Side-chain changes in a minibinder against an LXG domain-containing protein

The starting design is an 84-residue helical minibinder that lays its first two helices against a helical surface of an LXG domain-containing protein from Liquorilactobacillus. All structures and binding outcomes here are computed predictions, with no measurement behind them.

Target: MEVMNMEKQIFIDKKVVTAEYLQQKASEIVSLQQELKVAVSYLSVINYLAMKKDDFATSYFIASGSLSNLNDSLENLEKSLGQISSDICPDM

Starting design: MKTKKELIEEADELLEEVTDLIVEILMAFPDGGVDRDEFKEAMKQFNDNMGTAMEARQLVANGEKEEAIELLEEFIEELREQLA

Modelled complex:
Amino acid sequence: MEVMNMEKQIFIDKKVVTAEYLQQKASEIVSLQQELKVAVSYLSVINYLAMKKDDFATSYFIASGSLSNLNDSLENLEKSLGQISSDICPDM
Amino acid sequence: MKTKKELIEEADELLEEVTDLIVEILMAFPDGGVDRDEFKEAMKQFNDNMGTAMEARQLVANGEKEEAIELLEEFIEELREQLA
């Protein structure tokens, strides 16, 4: 016999928070952790090139758009975290 | 049968391996006296590979975990061949 839950339910925008909703938000957070790994990978390459003291390779890493890609990844991370925060803590 | 949590963990492990391989491919590029045109092509490939990794990451974010895993497994094989 399934006991009807008399505990308080959590609502977001007048909807009950379900396990499926939490799983979707967890997937979004895991995805953002991997976007941070991508950004760190770009930084690792810059550091490697700087350690080699190869001025052309370092300059071309920047000119090729890799630094722009790093910036875009961090900007996306910032926006997406803000969206998740808004989704789980909307205006009262 | 795999749970949604197990699929997320598998996709996360594959994404980590993919990004590590992409970096390793570029860092394996020879030092010193390097043809600049060859390095430019290596950087283009690096950026293209990172774009593919970002596509797989977006699939995970969209809840398409099984599609992301299939893409990542195929991509890992391609990346390993580039290192060979």
């Amino acid at each position: 016999m399934e006991v009807m839950n008399m505990e308080k339910q959590i609502f977001i925008d007048k909807k009950v928070v379900t396990a499926e909703y939490l799983q979707q938000k967890a997937s979004e957070i895991v995805s953002l952790q991997q976007e941070l790994k991508v950004a760190v990978s770009y930084l690792s390459v810059i550091n490697y090139l700087a350690m080699k003291k190869d001025d052309f390779a370092t300059s071309y890493f920047i000119a090729s758009g890799s630094l722009s890609n790093l910036n875009d990844s961090l900007e996306n991370l910032e926006k997406s975290l803000g969206q998740i925060s808004s989704d789980i803590c909307p205006d009262m | 049968m795999k749970t949604k949590k197990e699929l997320i963990e598998e996709a996360d492990e594959l994404l980590e391996e993919v990004t590590d391989l992409i970096v390793e491919i570029l860092m394996a590029f020879p030092d010193g006296g390097v043809d600049r045109d060859e390095f430019k092509e290596a950087m283009k490939q690096f950026n293209d590979n990172m774009g593919t990794a970002m596509e797989a990451r977006q699939l995970v974010a969209n809840g398409e975990k099984e599609e992301a895993i299939e893409l990542l497994e195929e991509f890992i094989e391609e990346l390993r061949e580039q290192l060979a």

The binder's helix 1 runs along the target from Val30 to Tyr48, and the following loop reaches target Lys52. Helix 2 returns over the target's Phe56, Tyr60, Tyr42 and Glu35. A script chooses the changes, making each mutant from the running best, against which it is judged. Changed residues always belong to the binder, and the partners they touch belong to the target.

The first mutant changes lysine 4 to isoleucine, aspartate 31 to serine and lysine 65 to glutamate. The lysines graze Gln23 and Ser27, respectively, while the loop aspartate forms a salt bridge with Lys52. Computed binding goes down sharply, and no reliable complex emerges. Losing the salt bridge may contribute, but the three effects cannot be separated.

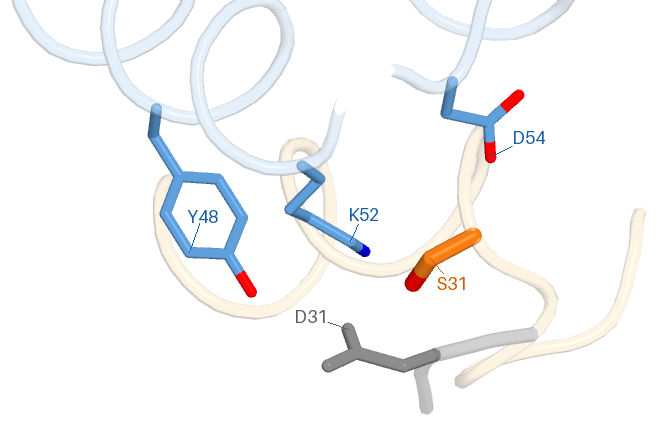
Aspartate 31 to serine, overlaid near target Tyr48, Lys52 and Asp54; close-ups show old side chains gray, new ones orange and target residues blue. Only one of the repeated predictions is pictured each time, with dashes for its possible hydrogen bonds; the discussion ignores those that don't recur across predictions.

The next changes are leucine 26 to arginine and phenylalanine 39 to histidine. The leucine rests on Val45, and the phenylalanine on Phe56, Ala57 and Tyr60. The calculation strongly disfavors this mutant and cannot place it with confidence. Both changes bring polar groups into a hydrophobic patch, where shedding water is probably costly.

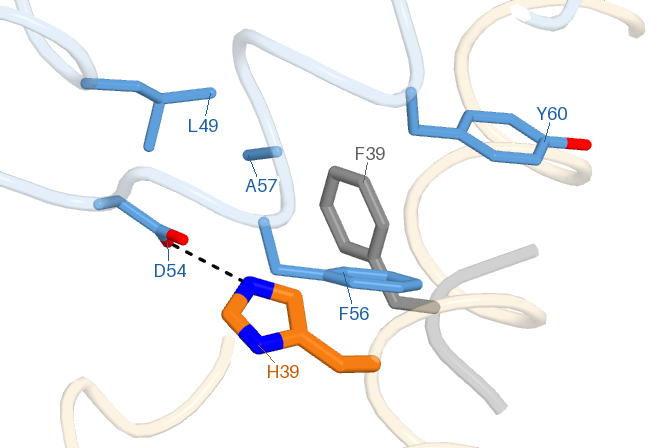
Phenylalanine 39 to histidine, with target Phe56, Ala57 and Tyr60.

Lysine 40 to valine is paired with lysine 65 to alanine. The former lysine lies against Phe56 and Tyr60, and the latter, in helix 3, brushes Ser27. The mutant underperforms in silico, with an uncertain binding position. Valine may be too short to cover the aromatic rings as lysine does.

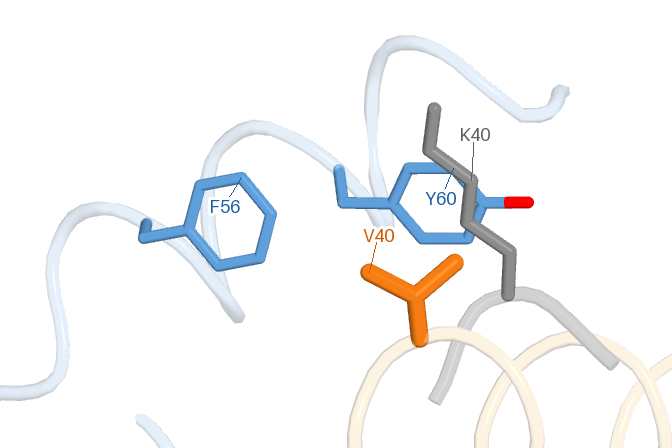
Lysine 40 to valine, with target Phe56 and Tyr60.

Another mutant takes leucine 26 to phenylalanine, arginine 36 to asparagine and arginine 57 to leucine. Leu26 meets Val45 and Arg36 meets Phe56, while Arg57 touches Gln34, hydrogen-bonds to Ser31 and pairs with Glu35. The modelled interaction gets much weaker, leaving no dependable arrangement. Leucine can replace neither polar bond of Arg57, one plausible cause among several.

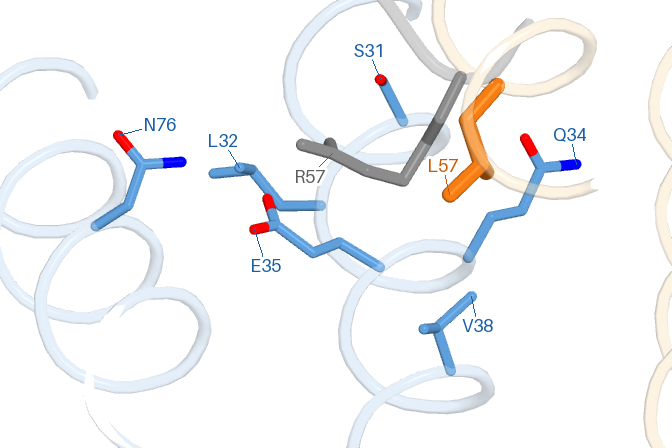
Arginine 57 to leucine, with target Ser31, Gln34 and Glu35.

Leucine 26 to phenylalanine returns with arginine 36 to valine and alanine 61 to glycine. Besides the contacts with Val45 and Phe56, this involves a backbone hydrogen bond from Ala61 to Gln24. Computed binding falls steeply, and the docking is unresolved. The ring may crowd Val45, or glycine may loosen helix 2.

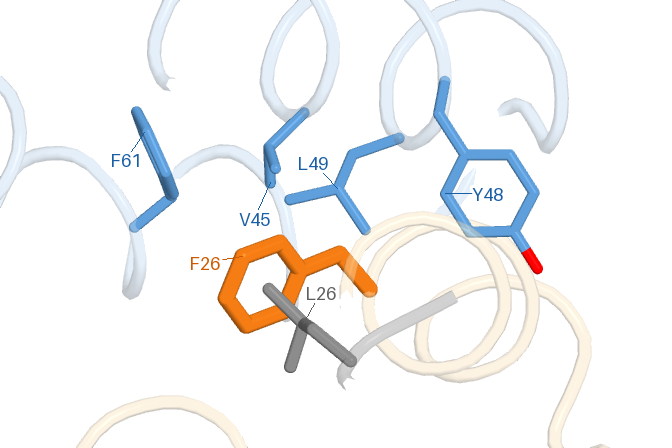
Leucine 26 to phenylalanine, overlaid near target Val45, Tyr48 and Leu49.

In helix 1, the next mutant changes lysine 4 to leucine, aspartate 12 to histidine and methionine 27 to glutamine. Lys4 skims Gln23, Asp12 touches Val30 and hydrogen-bonds to Gln34, and Met27 contacts Ser44 and Tyr48. It outperforms in silico and becomes the running best. His12 lies against Gln34, Gln27 against Tyr48, each with a hydrogen bond involving backbone, and Leu4 has no lasting partner. The binder settles differently: Leu15 gains Val38, Glu16 gains Lys37 and Phe29 makes a backbone hydrogen bond with Tyr48, while Val23 leaves Ser41 and Phe39 leaves Phe56. This reseating may explain the gain, which belongs to the set as a whole.

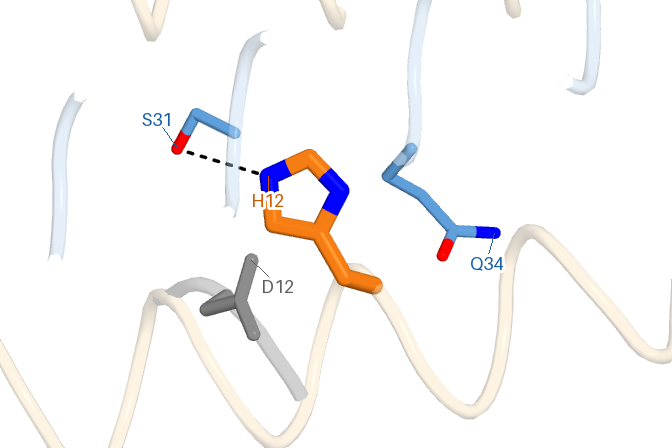
Aspartate 12 to histidine, overlaid near target Ser31 and Gln34.

Valine 60 to methionine alters a helix 2 residue that rests on Glu28. Computed binding is essentially unchanged, and valine stays. Methionine only brushes Ser27, Glu28 and Ser31, suggesting that extra length finds little to fill here.

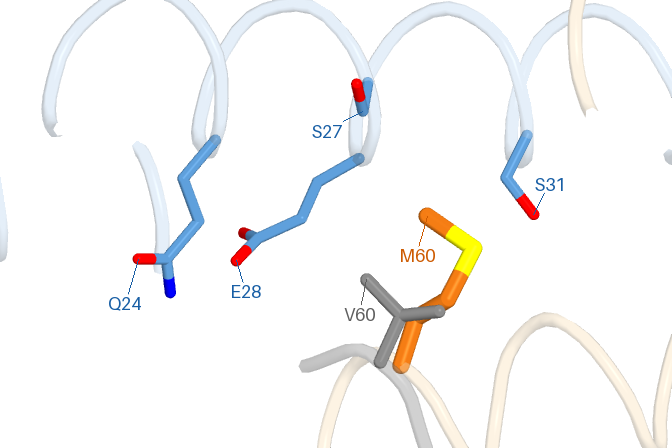
Valine 60 to methionine, with target Ser27, Glu28 and Ser31.

Arginine 57 to tyrosine replaces a side chain that now contacts Ser31 and Leu32 and forms a salt bridge with Glu35. The modelled interaction weakens greatly. Tyrosine keeps only Ser31, and helix 1 loses the bonds from His12 to Gln34 and from Asp20 to Lys37. This lone change suggests that arginine's reach and charged tip help seat the whole binder.

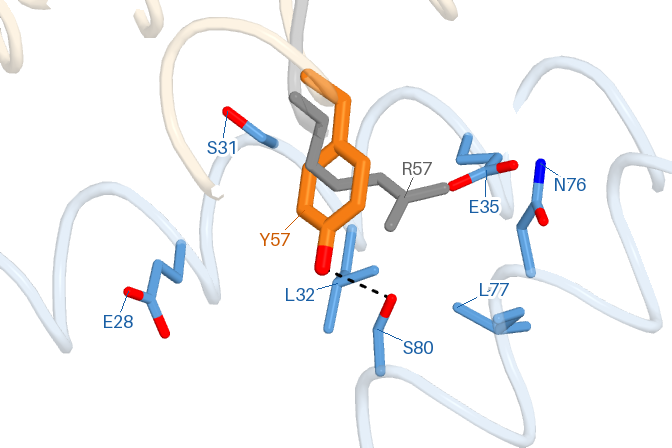
Arginine 57 to tyrosine, with target Ser31, Leu32 and Glu35.

Aspartate 35 to serine, in the loop, and lysine 44 to glutamate, in helix 2, replace residues with no persistent target partner. The calculation is indifferent, and neither is kept. Glu44 gains a hydrogen bond to Tyr60, but Arg57 loses its close packing with Glu35, perhaps offsetting it.

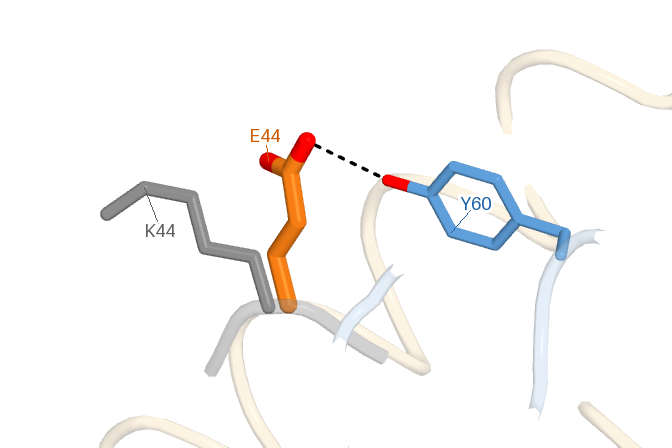
Lysine 44 to glutamate, with target Tyr60.

The next mutant combines glutamine 27 to leucine, lysine 40 to leucine and arginine 57 to lysine. The old residues engage Tyr48, the Phe56 and Tyr60 rings, and the site around Glu35, respectively. It underperforms badly in silico and yields no trustworthy complex. Lysine preserves the charge at 57 but lacks arginine's broad hydrogen-bonding tip, although either leucine could also be responsible.

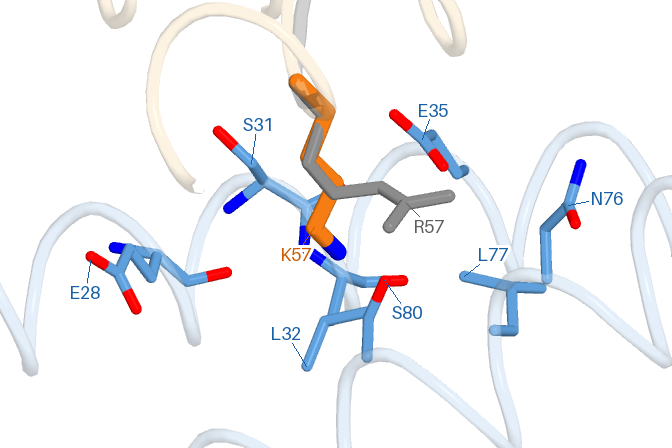
Arginine 57 to lysine, overlaid near target Ser31, Leu32 and Glu35.

Glutamine 45 to glutamate changes a helix 2 residue that makes no regular contact with the target. Computed binding goes up, making this the running best. Glutamate has no regular partner either, so the contacts do not explain the gain.

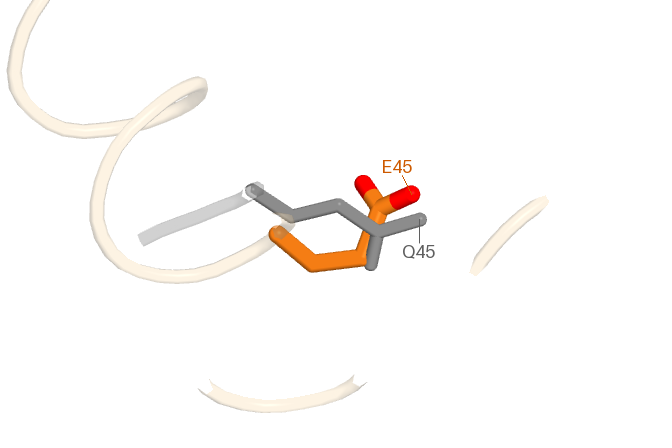
Glutamine 45 to glutamate, with no target residue near enough to draw.

Phenylalanine 29 to lysine and proline 30 to alanine alter the loop, alongside alanine 53 to isoleucine in helix 2. Phe29 lies on Phe56 and Ala57 and bonds through backbone with Tyr48; Pro30 grazes Tyr48 and Asp54, and Ala53 grazes Gln34 and Glu35. The mutant is heavily disfavored by the calculation. Lys29 loses its hold, and the other new residues make only glancing contacts. The binder moves, with helix 1 gaining contacts at Gln23, Gln33 and Gln34 but losing those at Ala26, Ser27 and Ser31. The loop has probably lost a hydrophobic anchor.

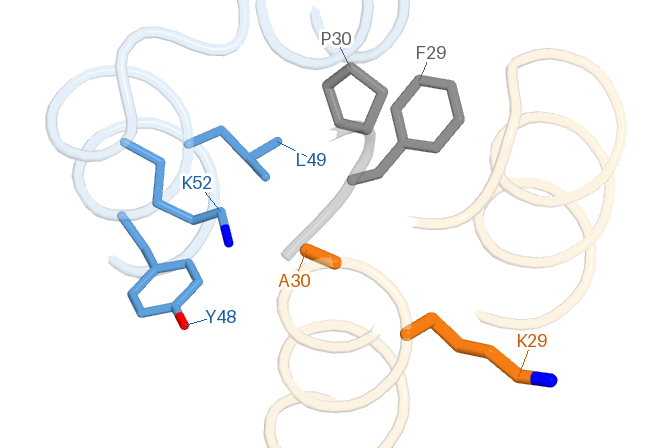
Phenylalanine 29 to lysine and proline 30 to alanine, overlaid near target Tyr48, Leu49 and Lys52.

Phenylalanine 29 to tyrosine adds just a hydroxyl to the ring beside Phe56 and Ala57. The modelled interaction gets weaker. Tyrosine retains the old contacts, and also touches and hydrogen-bonds to Asp54, so the contacts offer no clear reason. Partly burying the hydroxyl may cost more than its bond returns.

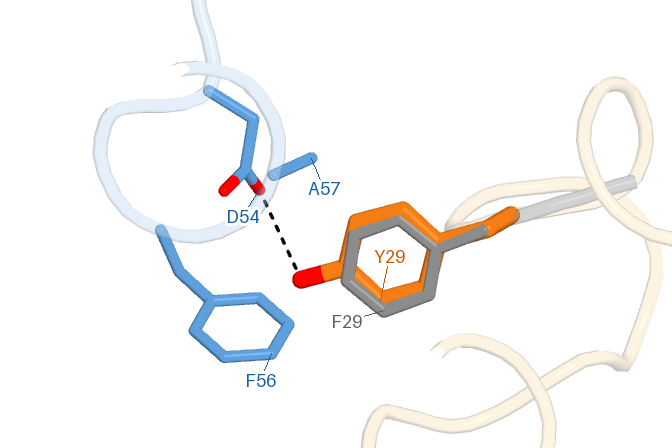
Phenylalanine 29 to tyrosine, with target Asp54, Phe56 and Ala57.

Lysine 44 to glutamate reappears with phenylalanine 46 to methionine. Lys44 lacks a stable partner, whereas Phe46 sits against Val38, Ser41 and Tyr42. The calculation favors the pair, which is carried forward. Glu44 again bonds to Tyr60, Met46 keeps the ring's partners, His12 gains Gln33 and Val23 regains Ser41. Flexible methionine may let the helices seat more closely. Glu44 brought no net gain earlier, but in a different combination, so the credit remains shared.

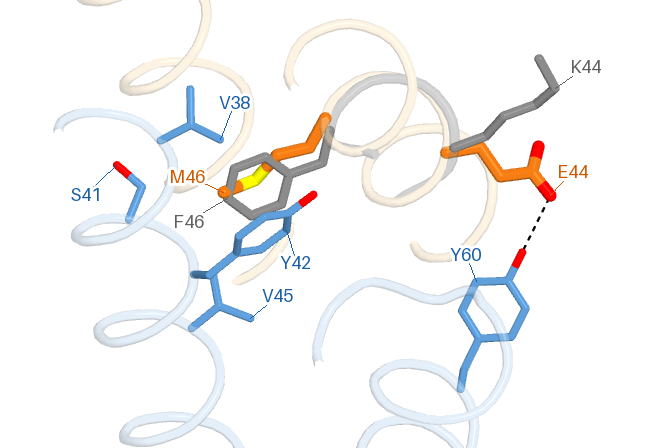
Phenylalanine 46 to methionine and lysine 44 to glutamate, with target Val38, Ser41, Tyr42 and Tyr60.

Next come asparagine 47 to aspartate and methionine 54 to serine. Asn47 hydrogen-bonds to Tyr42, Ser64 and Ser66, and Met54 spans Glu35, Asn69, Asp72 and Ser73. Computed binding drops a long way, with no convincing placement. Aspartate lacks the amide's hydrogen-bond donor and serine lacks methionine's reach, and either loss could matter.

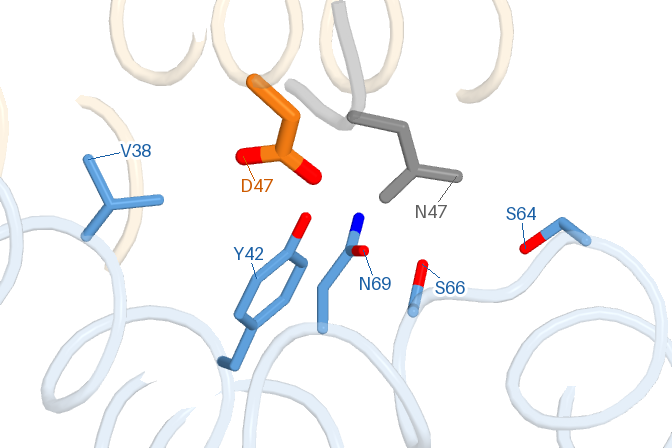
Asparagine 47 to aspartate, overlaid near target Tyr42, Ser64 and Ser66.

Leucine 15 to arginine, glutamate 16 to aspartate and alanine 53 to lysine are tested together. Leu15 touches Gln34 and Val38, Glu16 touches Lys37, and Ala53 touches Gln34. This mutant does far worse in silico, and its position is left in doubt. Two long, charged side chains probably fit poorly in the close packing around Gln34.

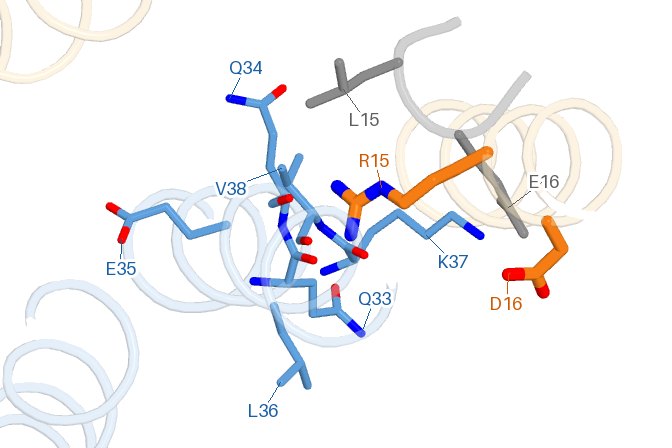
Leucine 15 to arginine and glutamate 16 to aspartate, overlaid near target Gln34, Lys37 and Val38.

Another mutant changes alanine 28 to glutamate, methionine 46 to tyrosine and methionine 50 to phenylalanine. Ala28 skims Tyr48, while both methionines lie against Val38, Tyr42 and their neighbors. The modelled interaction becomes far weaker. Glu28 still only skims Tyr48, Tyr46 hydrogen-bonds to Ser41 and nearby target backbone, and Phe50 trades Ala39 for Ser73. Helix 1 loses contacts with Ala26, Val30 and Ser31, suggesting that two rigid rings together pry it away.

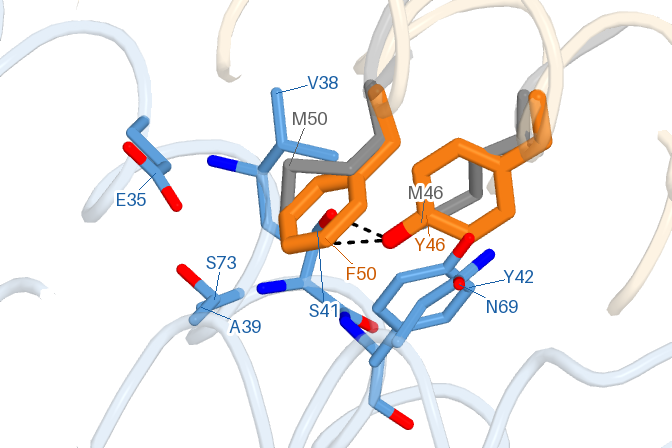
Methionine 50 to phenylalanine and methionine 46 to tyrosine, with target Val38, Ser41 and Tyr42.

Leucine 26 to tyrosine accompanies phenylalanine 39 to asparagine and methionine 43 to threonine. Between them, the old residues cover Val45, Leu49, Ala57, Tyr60 and Phe61. The calculation disfavors the mutant by a wide margin and settles on no credible complex. Smaller, polar residues at 39 and 43 likely leave this hydrophobic surface poorly covered, and tyrosine may be too bulky at 26.

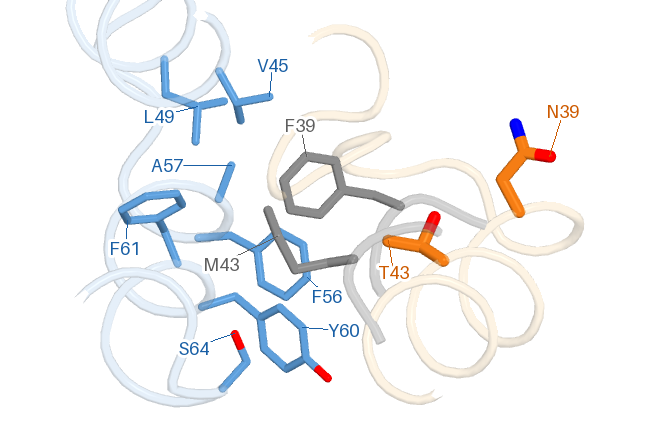
Methionine 43 to threonine and phenylalanine 39 to asparagine, overlaid near target Leu49, Ala57, Tyr60 and Phe61.

Aspartate 20 to alanine joins phenylalanine 29 to leucine and arginine 57 to asparagine. Asp20 and Arg57 form salt bridges with Lys37 and Glu35, respectively, and Phe29 rests on Asp54, Phe56 and Ala57. Computed binding goes down markedly. Ala20 loses touch, Leu29 merely brushes Tyr48, and helix 1 gives up further contacts. Asn57 hydrogen-bonds to Ser31 and Glu35, and Met50 gains Ser73, but these apparently cannot replace the salt bridges and the ring.

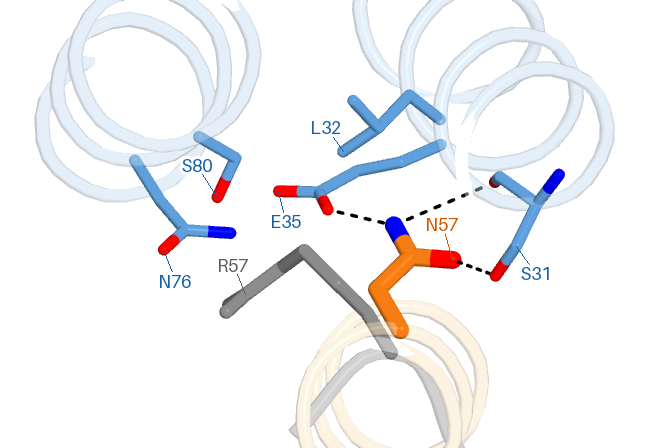
Arginine 57 to asparagine, with target Ser31, Leu32 and Glu35.

The best design overall carries Leu4, His12, Gln27, Glu44, Glu45 and Met46. It far outperforms the start in silico, and its interface is predicted with confidence.

Final design: MKTLKELIEEAHELLEEVTDLIVEILQAFPDGGVDRDEFKEAMEEMNDNMGTAMEARQLVANGEKEEAIELLEEFIEELREQLA

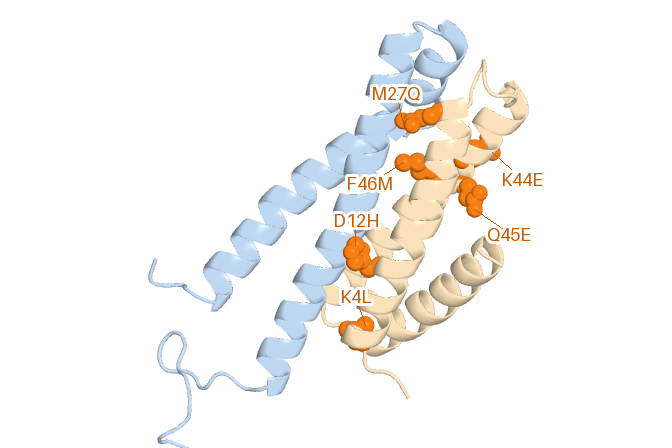
The final complex, with the target pale blue, the binder pale orange and side chains that differ from the start as orange spheres.

The predictions favor a hydrophobic center, with binder Leu15, Val23, Leu26, Met46 and Met50 along the target's Val38 to Val45 stretch, and binder Phe29, Phe39, Lys40 and Met43 over its Phe56 to Phe61 patch. Around this they favor matched polar partners: binder Arg57 with target Glu35, Asp20 with Lys37, Asp31 with Lys52, and the Asn47 amide with Tyr42, Ser64 and Ser66. Single changes support arginine at 57, phenylalanine at 29 and glutamate at 45. The other preferences, including histidine at 12 and glutamine at 27, rest on combined changes or modelled contacts.

The calculations argue against replacing binder Arg57, putting charged or aromatic residues at 26, making 29 or 39 polar, or placing rings at both 46 and 50. On this target, they favor preserving close packing and salt bridges over adding hydrogen bonds.